# A nanobody interface with a helix-turn-helix domain-containing protein

Target, a helix-turn-helix domain-containing protein: MSQQRFLTLADVAEILSISVPQARAMVRSGELPAIQVGGRGQWRVEKAKLEEYIQRGYERTQHAVREGTLQ

Starting nanobody, numbered sequentially along the chain: EVQLVESGGGVVQPGGSLRLSCAASGFTSDISVMYWYRQAAGIERELIASITSSGISRYVDSVKGRFTISRDNSENTMYLQMNSLRAEDTGLYYCAKLEFYRRSSGPGLGPRDYWGQGTLVTVSS

Every structure and effect below came from comparing computed predictions, not from measurement.

## CDR1 and neighbouring positions

The first mutant combined Asp30Glu in CDR1 with Thr52Lys in CDR2. Asp30 had a backbone hydrogen bond with target Lys47, and Thr52 lay against target Glu51, Glu52 and Gln55. I'd call this pair a heavy loser for predicted binding. No reliable binding pose emerged, so contacts could not explain the drop or assign it to either substitution.

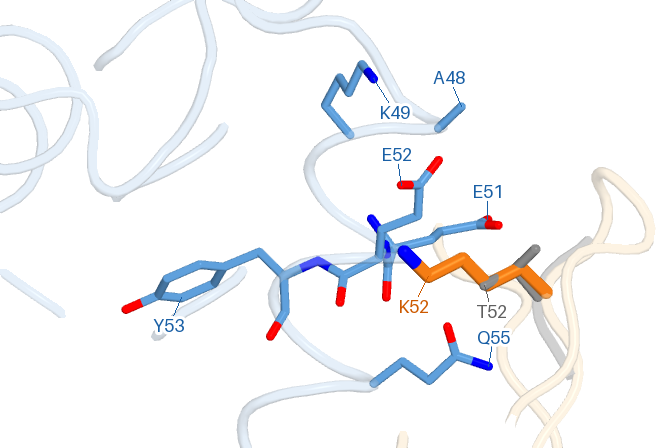
Thr52Lys overlaid on the parent pose, with the old side chain gray, the new one orange, and target residues including Glu51, Glu52 and Gln55 blue. Here and below, any dashes link polar atoms that lie close in one sampled model; the text counts only contacts that most of the models share.

Ile31Met and Tyr35Trp changed CDR1, where Ile31 touched target Lys47 and Glu51, and Tyr35 touched target Tyr58. Within the binder, these changes increased predicted affinity, and the mutant became the parent sequence. Met31 met target Leu7, Lys47 and Leu50, while Trp35 stayed on target Tyr58. Binder Asp30 traded its hydrogen bond for a salt bridge with target Lys47, and binder Arg103 gained a backbone hydrogen bond to target Glu14. Fuller hydrophobic packing may have helped, though neither substitution was tested alone.

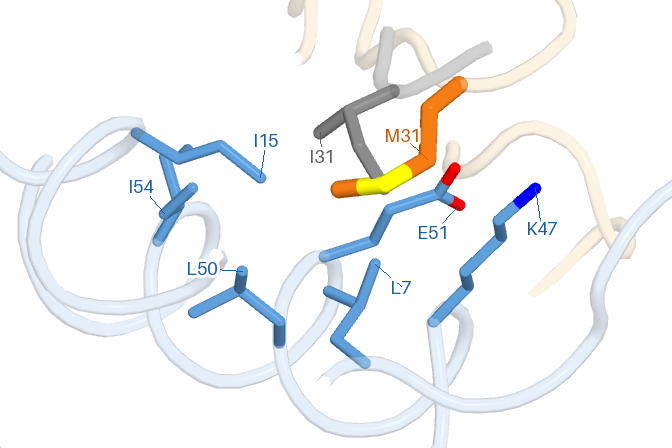
Ile31Met beside target Leu7, Lys47, Leu50 and Glu51.

Met31Ile and Trp35Tyr restored the original residues at the sites touching target Leu7, Lys47, Leu50 and Tyr58, while Ser57Ala changed a residue that grazed target Gln55. As for this trio, the binder ended up binding worse in the prediction. Ile31 reached target Ile15 and Glu51 but left Leu7, and binder Asp30 lost its salt bridge. Ala57 remained peripheral, so the reversions were the likelier cause.

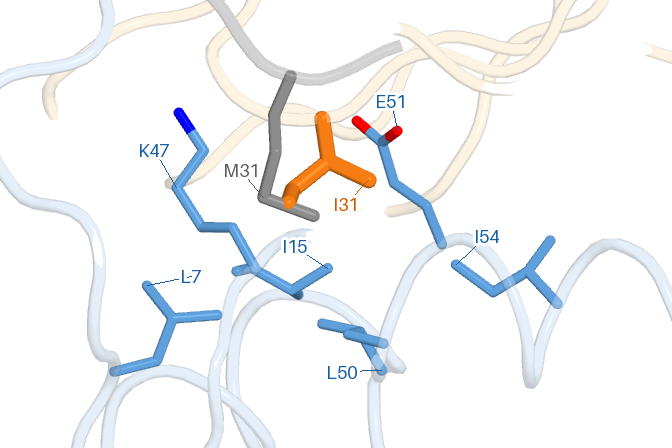
Met31Ile among target Leu7, Ile15, Lys47 and Leu50.

## The side chains facing target Ile54 and Tyr58

In CDR3, Leu98Phe replaced a contact with target Tyr58, and Phe100Ile replaced a ring resting on target Ile15 and Ile54. It seemed from the modelling that this mutant bound about as strongly as the parent sequence, which was retained. Phe98 now covered target Ile54 and Ile100 kept target Ile15, suggesting that the two positions could share this hydrophobic surface in different ways.

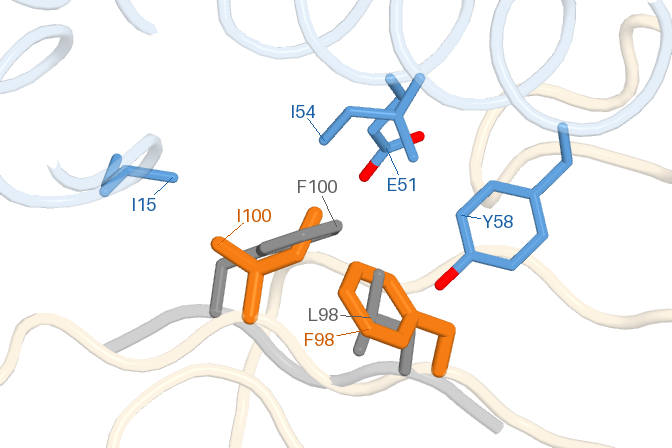
Leu98Phe and Phe100Ile facing target Ile15, Ile54 and Tyr58.

Next came Trp35Ser, Tyr59Trp and Leu98Lys. Trp35 and Leu98 both leaned on target Tyr58, whereas Tyr59 only brushed target Glu59. Against the parent sequence, the mutant lost by a wide margin on predicted binding. Lys98 still reached target Tyr58, but Ser35 and Trp59 made no lasting contact, and binder Val33 and Ser50 lost packing. Shrinking tryptophan to serine plausibly left a gap, although the other substitutions may have contributed.

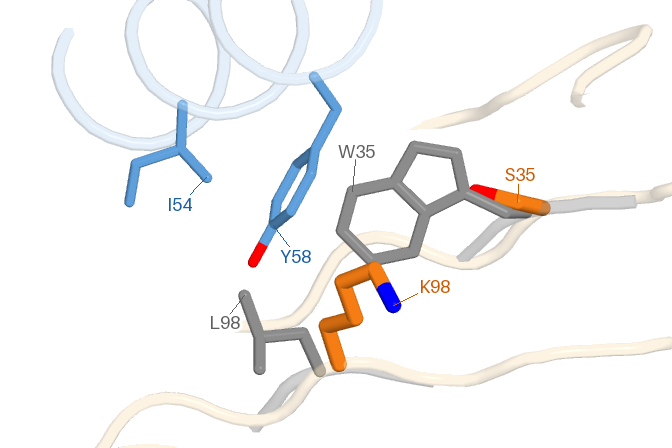
Trp35Ser and Leu98Lys near target Ile54 and Tyr58.

Met31Leu altered the residue on target Leu7, Lys47 and Leu50, and Val33Ile enlarged the one on target Glu51. I'd call the pair neutral for predicted binding, and it was not carried forward. Leu31 exchanged target Leu7 for Ile15 and Glu51, and Ile33 added target Ile54. Both changes may have been mild, or their effects may have cancelled.

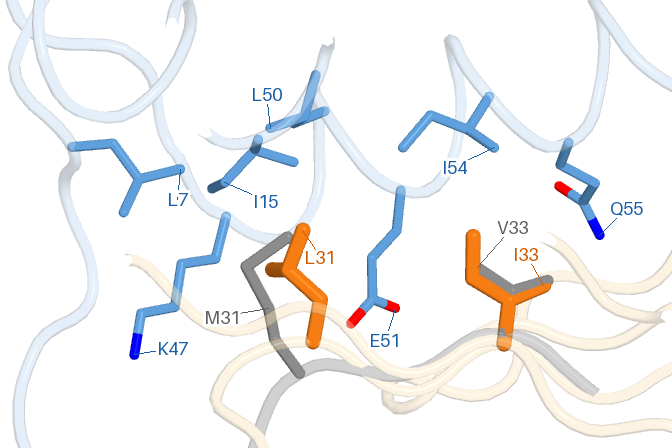
Met31Leu and Val33Ile with target Leu7, Ile15, Glu51 and Ile54.

## CDR2 along target Gln55 and Glu59

Asp30Pro, Arg58Gly and Gly108Ala spanned all three loops. Asp30 formed a salt bridge with target Lys47, Arg58 lay along target Gln55 and Arg56 while pairing with Glu59, and Gly108 skimmed target Glu14. Within the binder, these changes decreased computed affinity. Both salt bridges disappeared, Ala108 had no stable contact, and binder Leu98 left target Tyr58. A new hydrogen bond from binder Ser50 to target Glu59 apparently did not compensate.

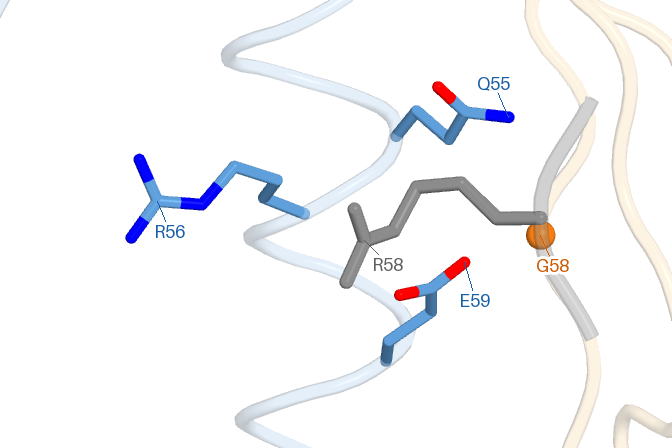
Arg58Gly opposite target Gln55, Arg56 and Glu59.

Asp30Ser, Ser32Tyr and Ser50Gly each replaced a polar contact: the salt bridge to target Lys47, a backbone hydrogen bond to target Glu51, and hydrogen bonding to target Gln55, respectively. With these substitutions, the binder ended up with far worse predicted binding. It could not be placed on the target with confidence, so crowding by tyrosine and lost polar anchoring were only possibilities.

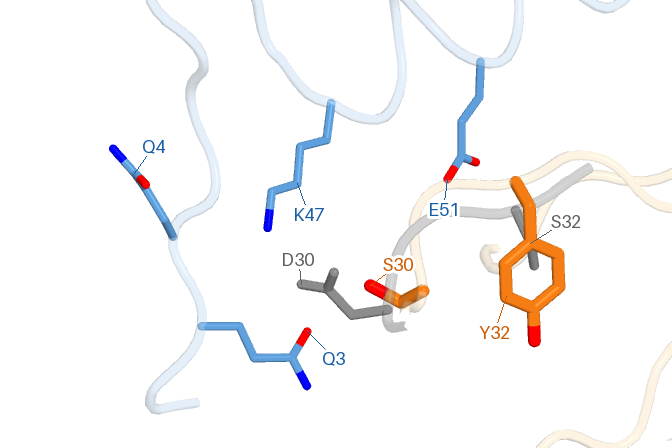
Asp30Ser and Ser32Tyr overlaid on the parent pose near target Gln4, Lys47 and Glu51.

Ser50Ile and Arg58Leu put hydrophobic side chains where Ser50 hydrogen-bonded to target Gln55 and Arg58 paired with target Glu59. It seemed from the prediction that this mutant bound far less strongly than the parent sequence. Its pose was uncertain, but neither new side chain can form hydrogen bonds, which probably suited this polar stretch of helix poorly.

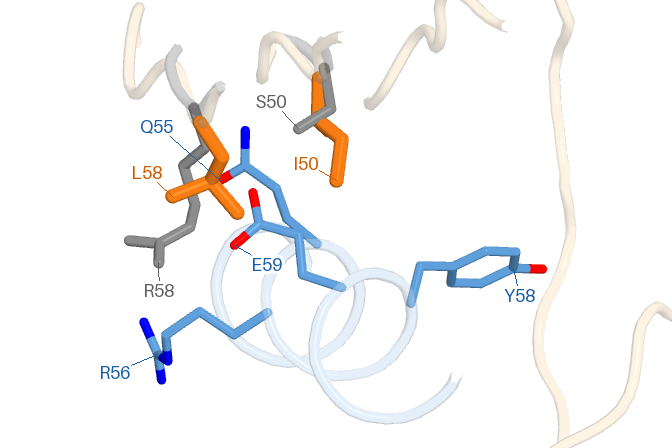
Ser50Ile and Arg58Leu overlaid on the parent pose by target Gln55, Arg56, Tyr58 and Glu59.

Met31Leu returned alongside Arg58Gln, changing the methionine on target Leu7, Lys47 and Leu50 and the arginine paired with target Glu59. Against the parent sequence, the mutant lost on modelled binding. Leu31 touched only target Ile15, and Gln58 only target Gln55. Since Met31Leu had been tolerated in another pairing, suspicion fell on glutamine, which lacks the charge for a salt bridge.

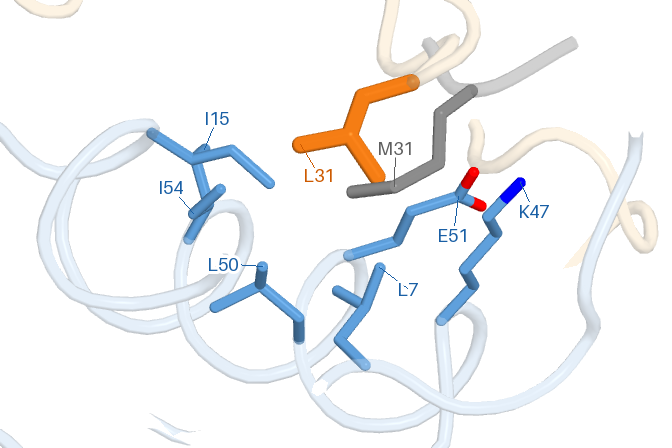
Met31Leu surrounded by target Leu7, Ile15, Lys47 and Leu50.

Ile51Leu changed a residue that scarcely reached target Gln55, and Arg58Ser shortened the side chain spanning target Gln55, Arg56 and Glu59. I'd call this combination a loser for predicted binding. Leu51 stayed marginal, Ser58 touched target Gln55 and hydrogen-bonded to Glu59, and binder Ser54 gained contacts with target Ala48 and Glu51. A neutral hydrogen bond seemed a poor replacement for arginine's charge and reach.

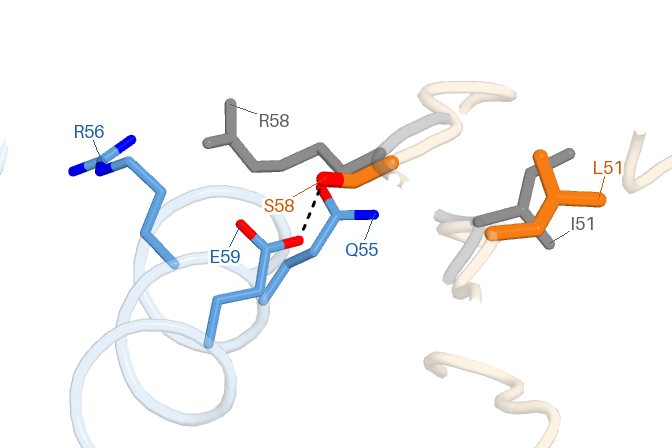
Ile51Leu and Arg58Ser near target Gln55, Arg56 and Glu59.

Trp35Val removed the ring on target Tyr58, while Ser50Asn lengthened a hydrogen-bonding partner of target Gln55. Within the binder, the changes sharply decreased predicted affinity. Asn50 kept target Gln55 and added a hydrogen bond to Glu59, but Val35 made no steady contact, and binder Ser32 and Val33 lost their hold on target Glu51. As with serine, a small residue at position 35 may have left CDR1 poorly supported.

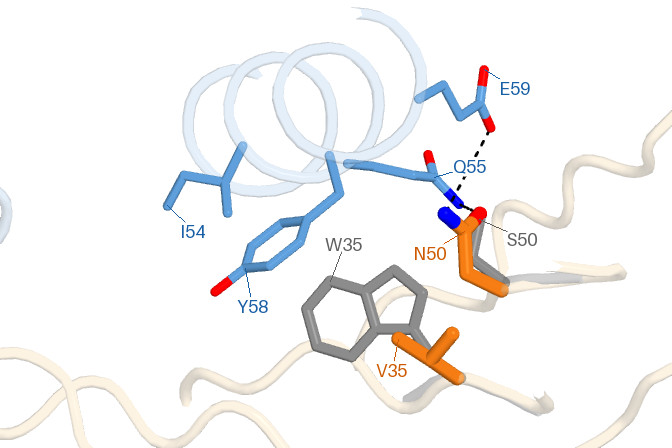
Trp35Val and Ser50Asn with target Ile54, Gln55, Tyr58 and Glu59.

## CDR3 and the adjoining loops

Val33Ile, Leu98Thr and Leu109Pro came together. Val33 rested on target Glu51 and Leu98 on target Tyr58, while Leu109 hardly met target Glu14. As for this set, the binder ended up with better predicted binding, and the mutant became the parent sequence. Ile33 extended to target Ile54 and Gln55, though Thr98 only grazed target Tyr58. Pro109 settled against target Glu14, whose backbone hydrogen-bonded to that of binder Gly110. Proline may have steadied the loop, but its share of the gain was not isolated.

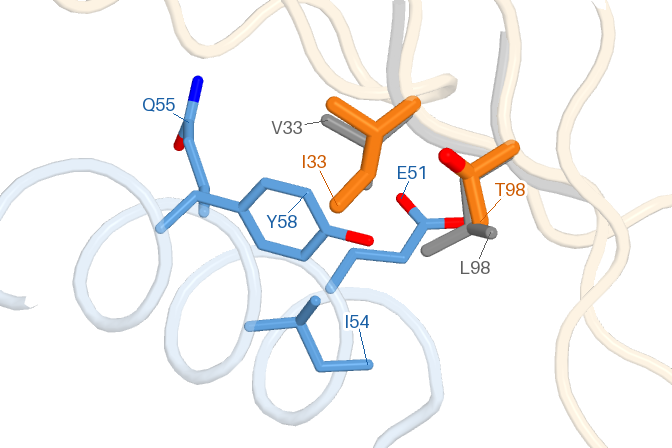
Val33Ile and Leu98Thr facing target Glu51, Ile54, Gln55 and Tyr58.

Asp30Thr removed the charge paired with target Lys47, and Phe100Tyr added a hydroxyl to the ring on target Ile15 and Ile54. It seemed that the modelled mutant bound about as strongly as the parent sequence, which stayed in place. Tyr100 preserved the ring's contacts, while Thr30 had no consistent partner. The salt bridge therefore looked dispensable, unless gains such as binder Trp35 reaching target Ile54 offset its loss.

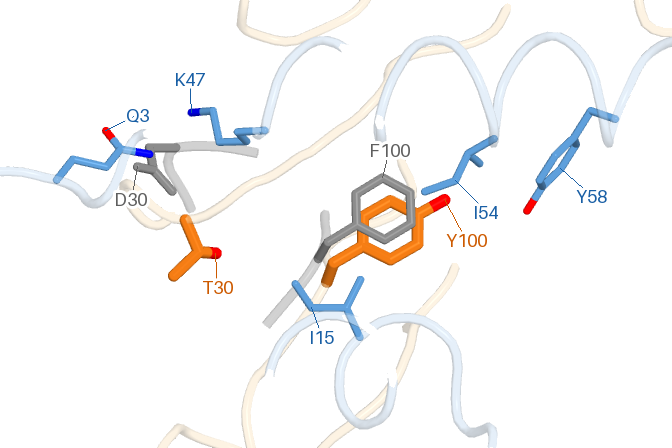
Asp30Thr and Phe100Tyr beside target Ile15, Lys47 and Ile54.

The next mutant carried Arg58Tyr, Arg103Lys and Asp113Tyr. Arg58 and Arg103 formed salt bridges with target Glu59 and Glu14, respectively, and Asp113 brushed target Tyr58. Against the parent sequence, it lost on computed binding. The binder's new Tyr58 lay on target Gln55 and Glu59, Lys103 kept a backbone hydrogen bond to target Glu14, and Tyr113 stayed peripheral. Neither salt bridge survived, which probably contributed.

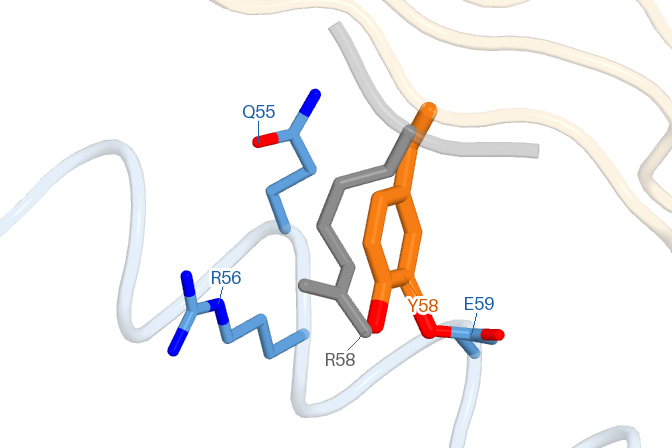
Arg58Tyr alongside target Gln55, Arg56 and Glu59.

Arg58Phe again replaced the partner of target Glu59, this time with Tyr101Arg and Pro111Asp. Tyr101 lightly touched target Glu14 and Ile15, and Pro111 skimmed target Ile15 and Ser17. I'd call the trio a loser for predicted binding. Phe58 packed without a salt bridge, Arg101 remained marginal, and Asp111 found no stable contact. Binder Pro109 and Gly110 also lost their contacts with target Glu14, so both CDR2 and CDR3 may have suffered.

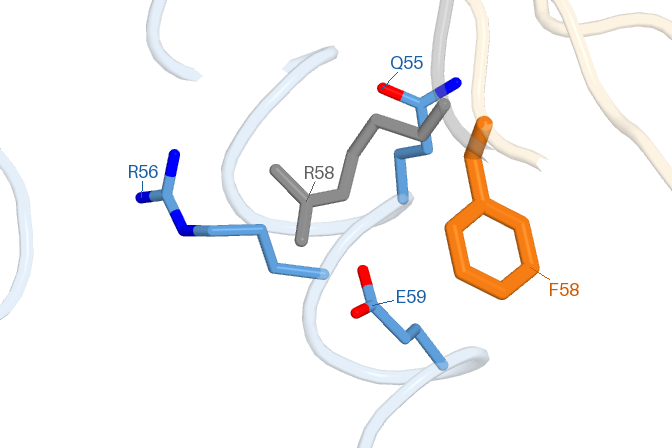
Arg58Phe next to target Gln55, Arg56 and Glu59.

Ser57Ala and Pro111Leu changed residues on the fringe of the interface, the first near target Gln55 and the second near target Ile15 and Ser17. Within the binder, the pair increased predicted affinity and entered the parent sequence. Leu111 packed against target Ile15 and Ile54 and made a backbone-to-backbone hydrogen bond with Ile15, while binder Phe100 gained target Leu50 and Glu51. Ala57 still made little contact, so leucine's fit on the hydrophobic patch was the likelier, though unisolated, explanation.

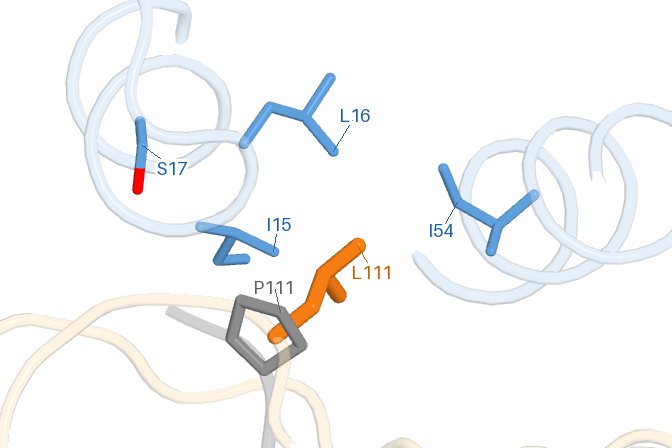
Pro111Leu with target Ile15, Leu16, Ser17 and Ile54.

Trp35Leu replaced the ring lying on target Gln55 and Tyr58, and Arg103Tyr replaced the salt-bridge partner of target Glu14. As for this pair, the binder was predicted to bind about as well as before, and neither change was kept. Leu35 still reached target Tyr58, Tyr103 retained the backbone hydrogen bond to target Glu14, and binder Thr98 gained a hydrogen bond to target Tyr58. Leucine apparently supplied reach that serine and valine had lacked.

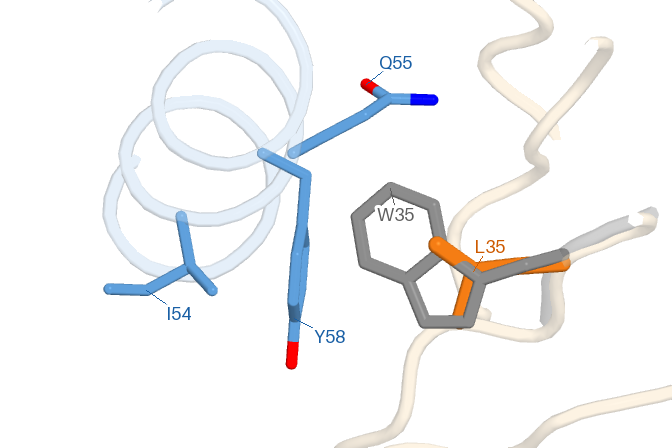
Trp35Leu against target Ile54, Gln55 and Tyr58.

Asp30Ser, Ile33Asp and Thr98Asp redistributed negative charge. Asp30 paired with target Lys47, Ile33 sat on target Glu51, Ile54 and Gln55, and Thr98 grazed target Tyr58. Against the parent sequence, the mutant lost heavily on predicted binding. There was no trustworthy pose to inspect, but an aspartate beside the target's acidic Glu51 and nonpolar Ile54 would plausibly be both repelled and poorly solvated.

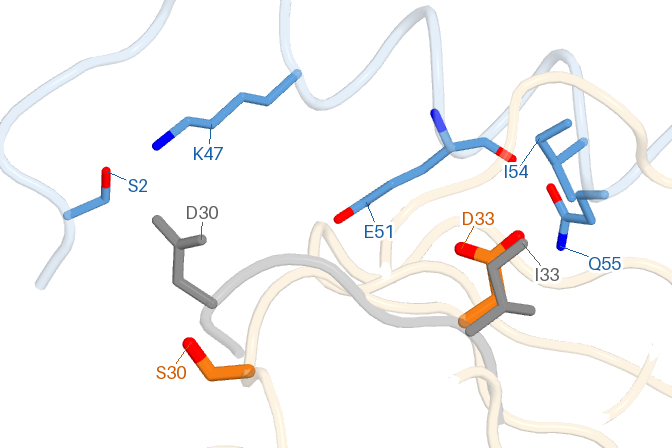
Asp30Ser and Ile33Asp overlaid on the parent pose near target Lys47, Glu51, Ile54 and Gln55.

## The whole interface

The best design carried Ile31Met, Val33Ile, Tyr35Trp, Ser57Ala, Leu98Thr, Leu109Pro and Pro111Leu. It was predicted to bind far better than the starting nanobody, with a confidently modelled interface.

Final sequence: EVQLVESGGGVVQPGGSLRLSCAASGFTSDMSIMWWYRQAAGIERELIASITSSGIARYVDSVKGRFTISRDNSENTMYLQMNSLRAEDTGLYYCAKTEFYRRSSGPGPGLRDYWGQGTLVTVSS

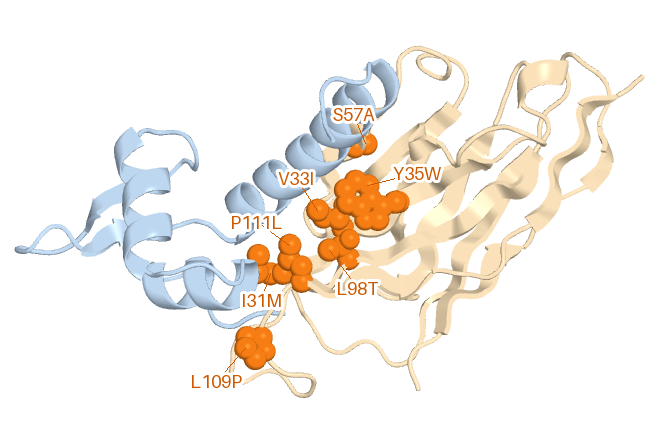
The final complex, with the target pale blue, the binder pale orange, and side chains that differ from the start as orange spheres.

The predictions favored hydrophobic cover over target Leu7, Ile15, Leu50 and Ile54, supplied by binder Met31, Ile33, Phe100 and Leu111, with some latitude for similar side chains. Binder position 35 needed enough bulk to reach target Tyr58, as tryptophan, tyrosine and leucine did. In CDR3, the favored loop placed Pro109 on target Glu14 and hydrogen-bonded through its backbone to target Ile15.

Around this core, the predictions favored polar partners: binder Ser32 and Ser53 for target Glu51, the small Ser50 for target Gln55, and especially Arg58 for target Glu59. Every mutant that replaced Ser50 or Arg58 fared worse, although each carried other substitutions. Binder Arg102 paired with target Asp11 but was never varied, and the salt bridges of binder Asp30 and Arg103 looked replaceable. The predictions argued against shrinking binder position 35, replacing Ser50, removing the positive charge at 58 and, more tentatively, placing acidic side chains at 33, 98 or 111.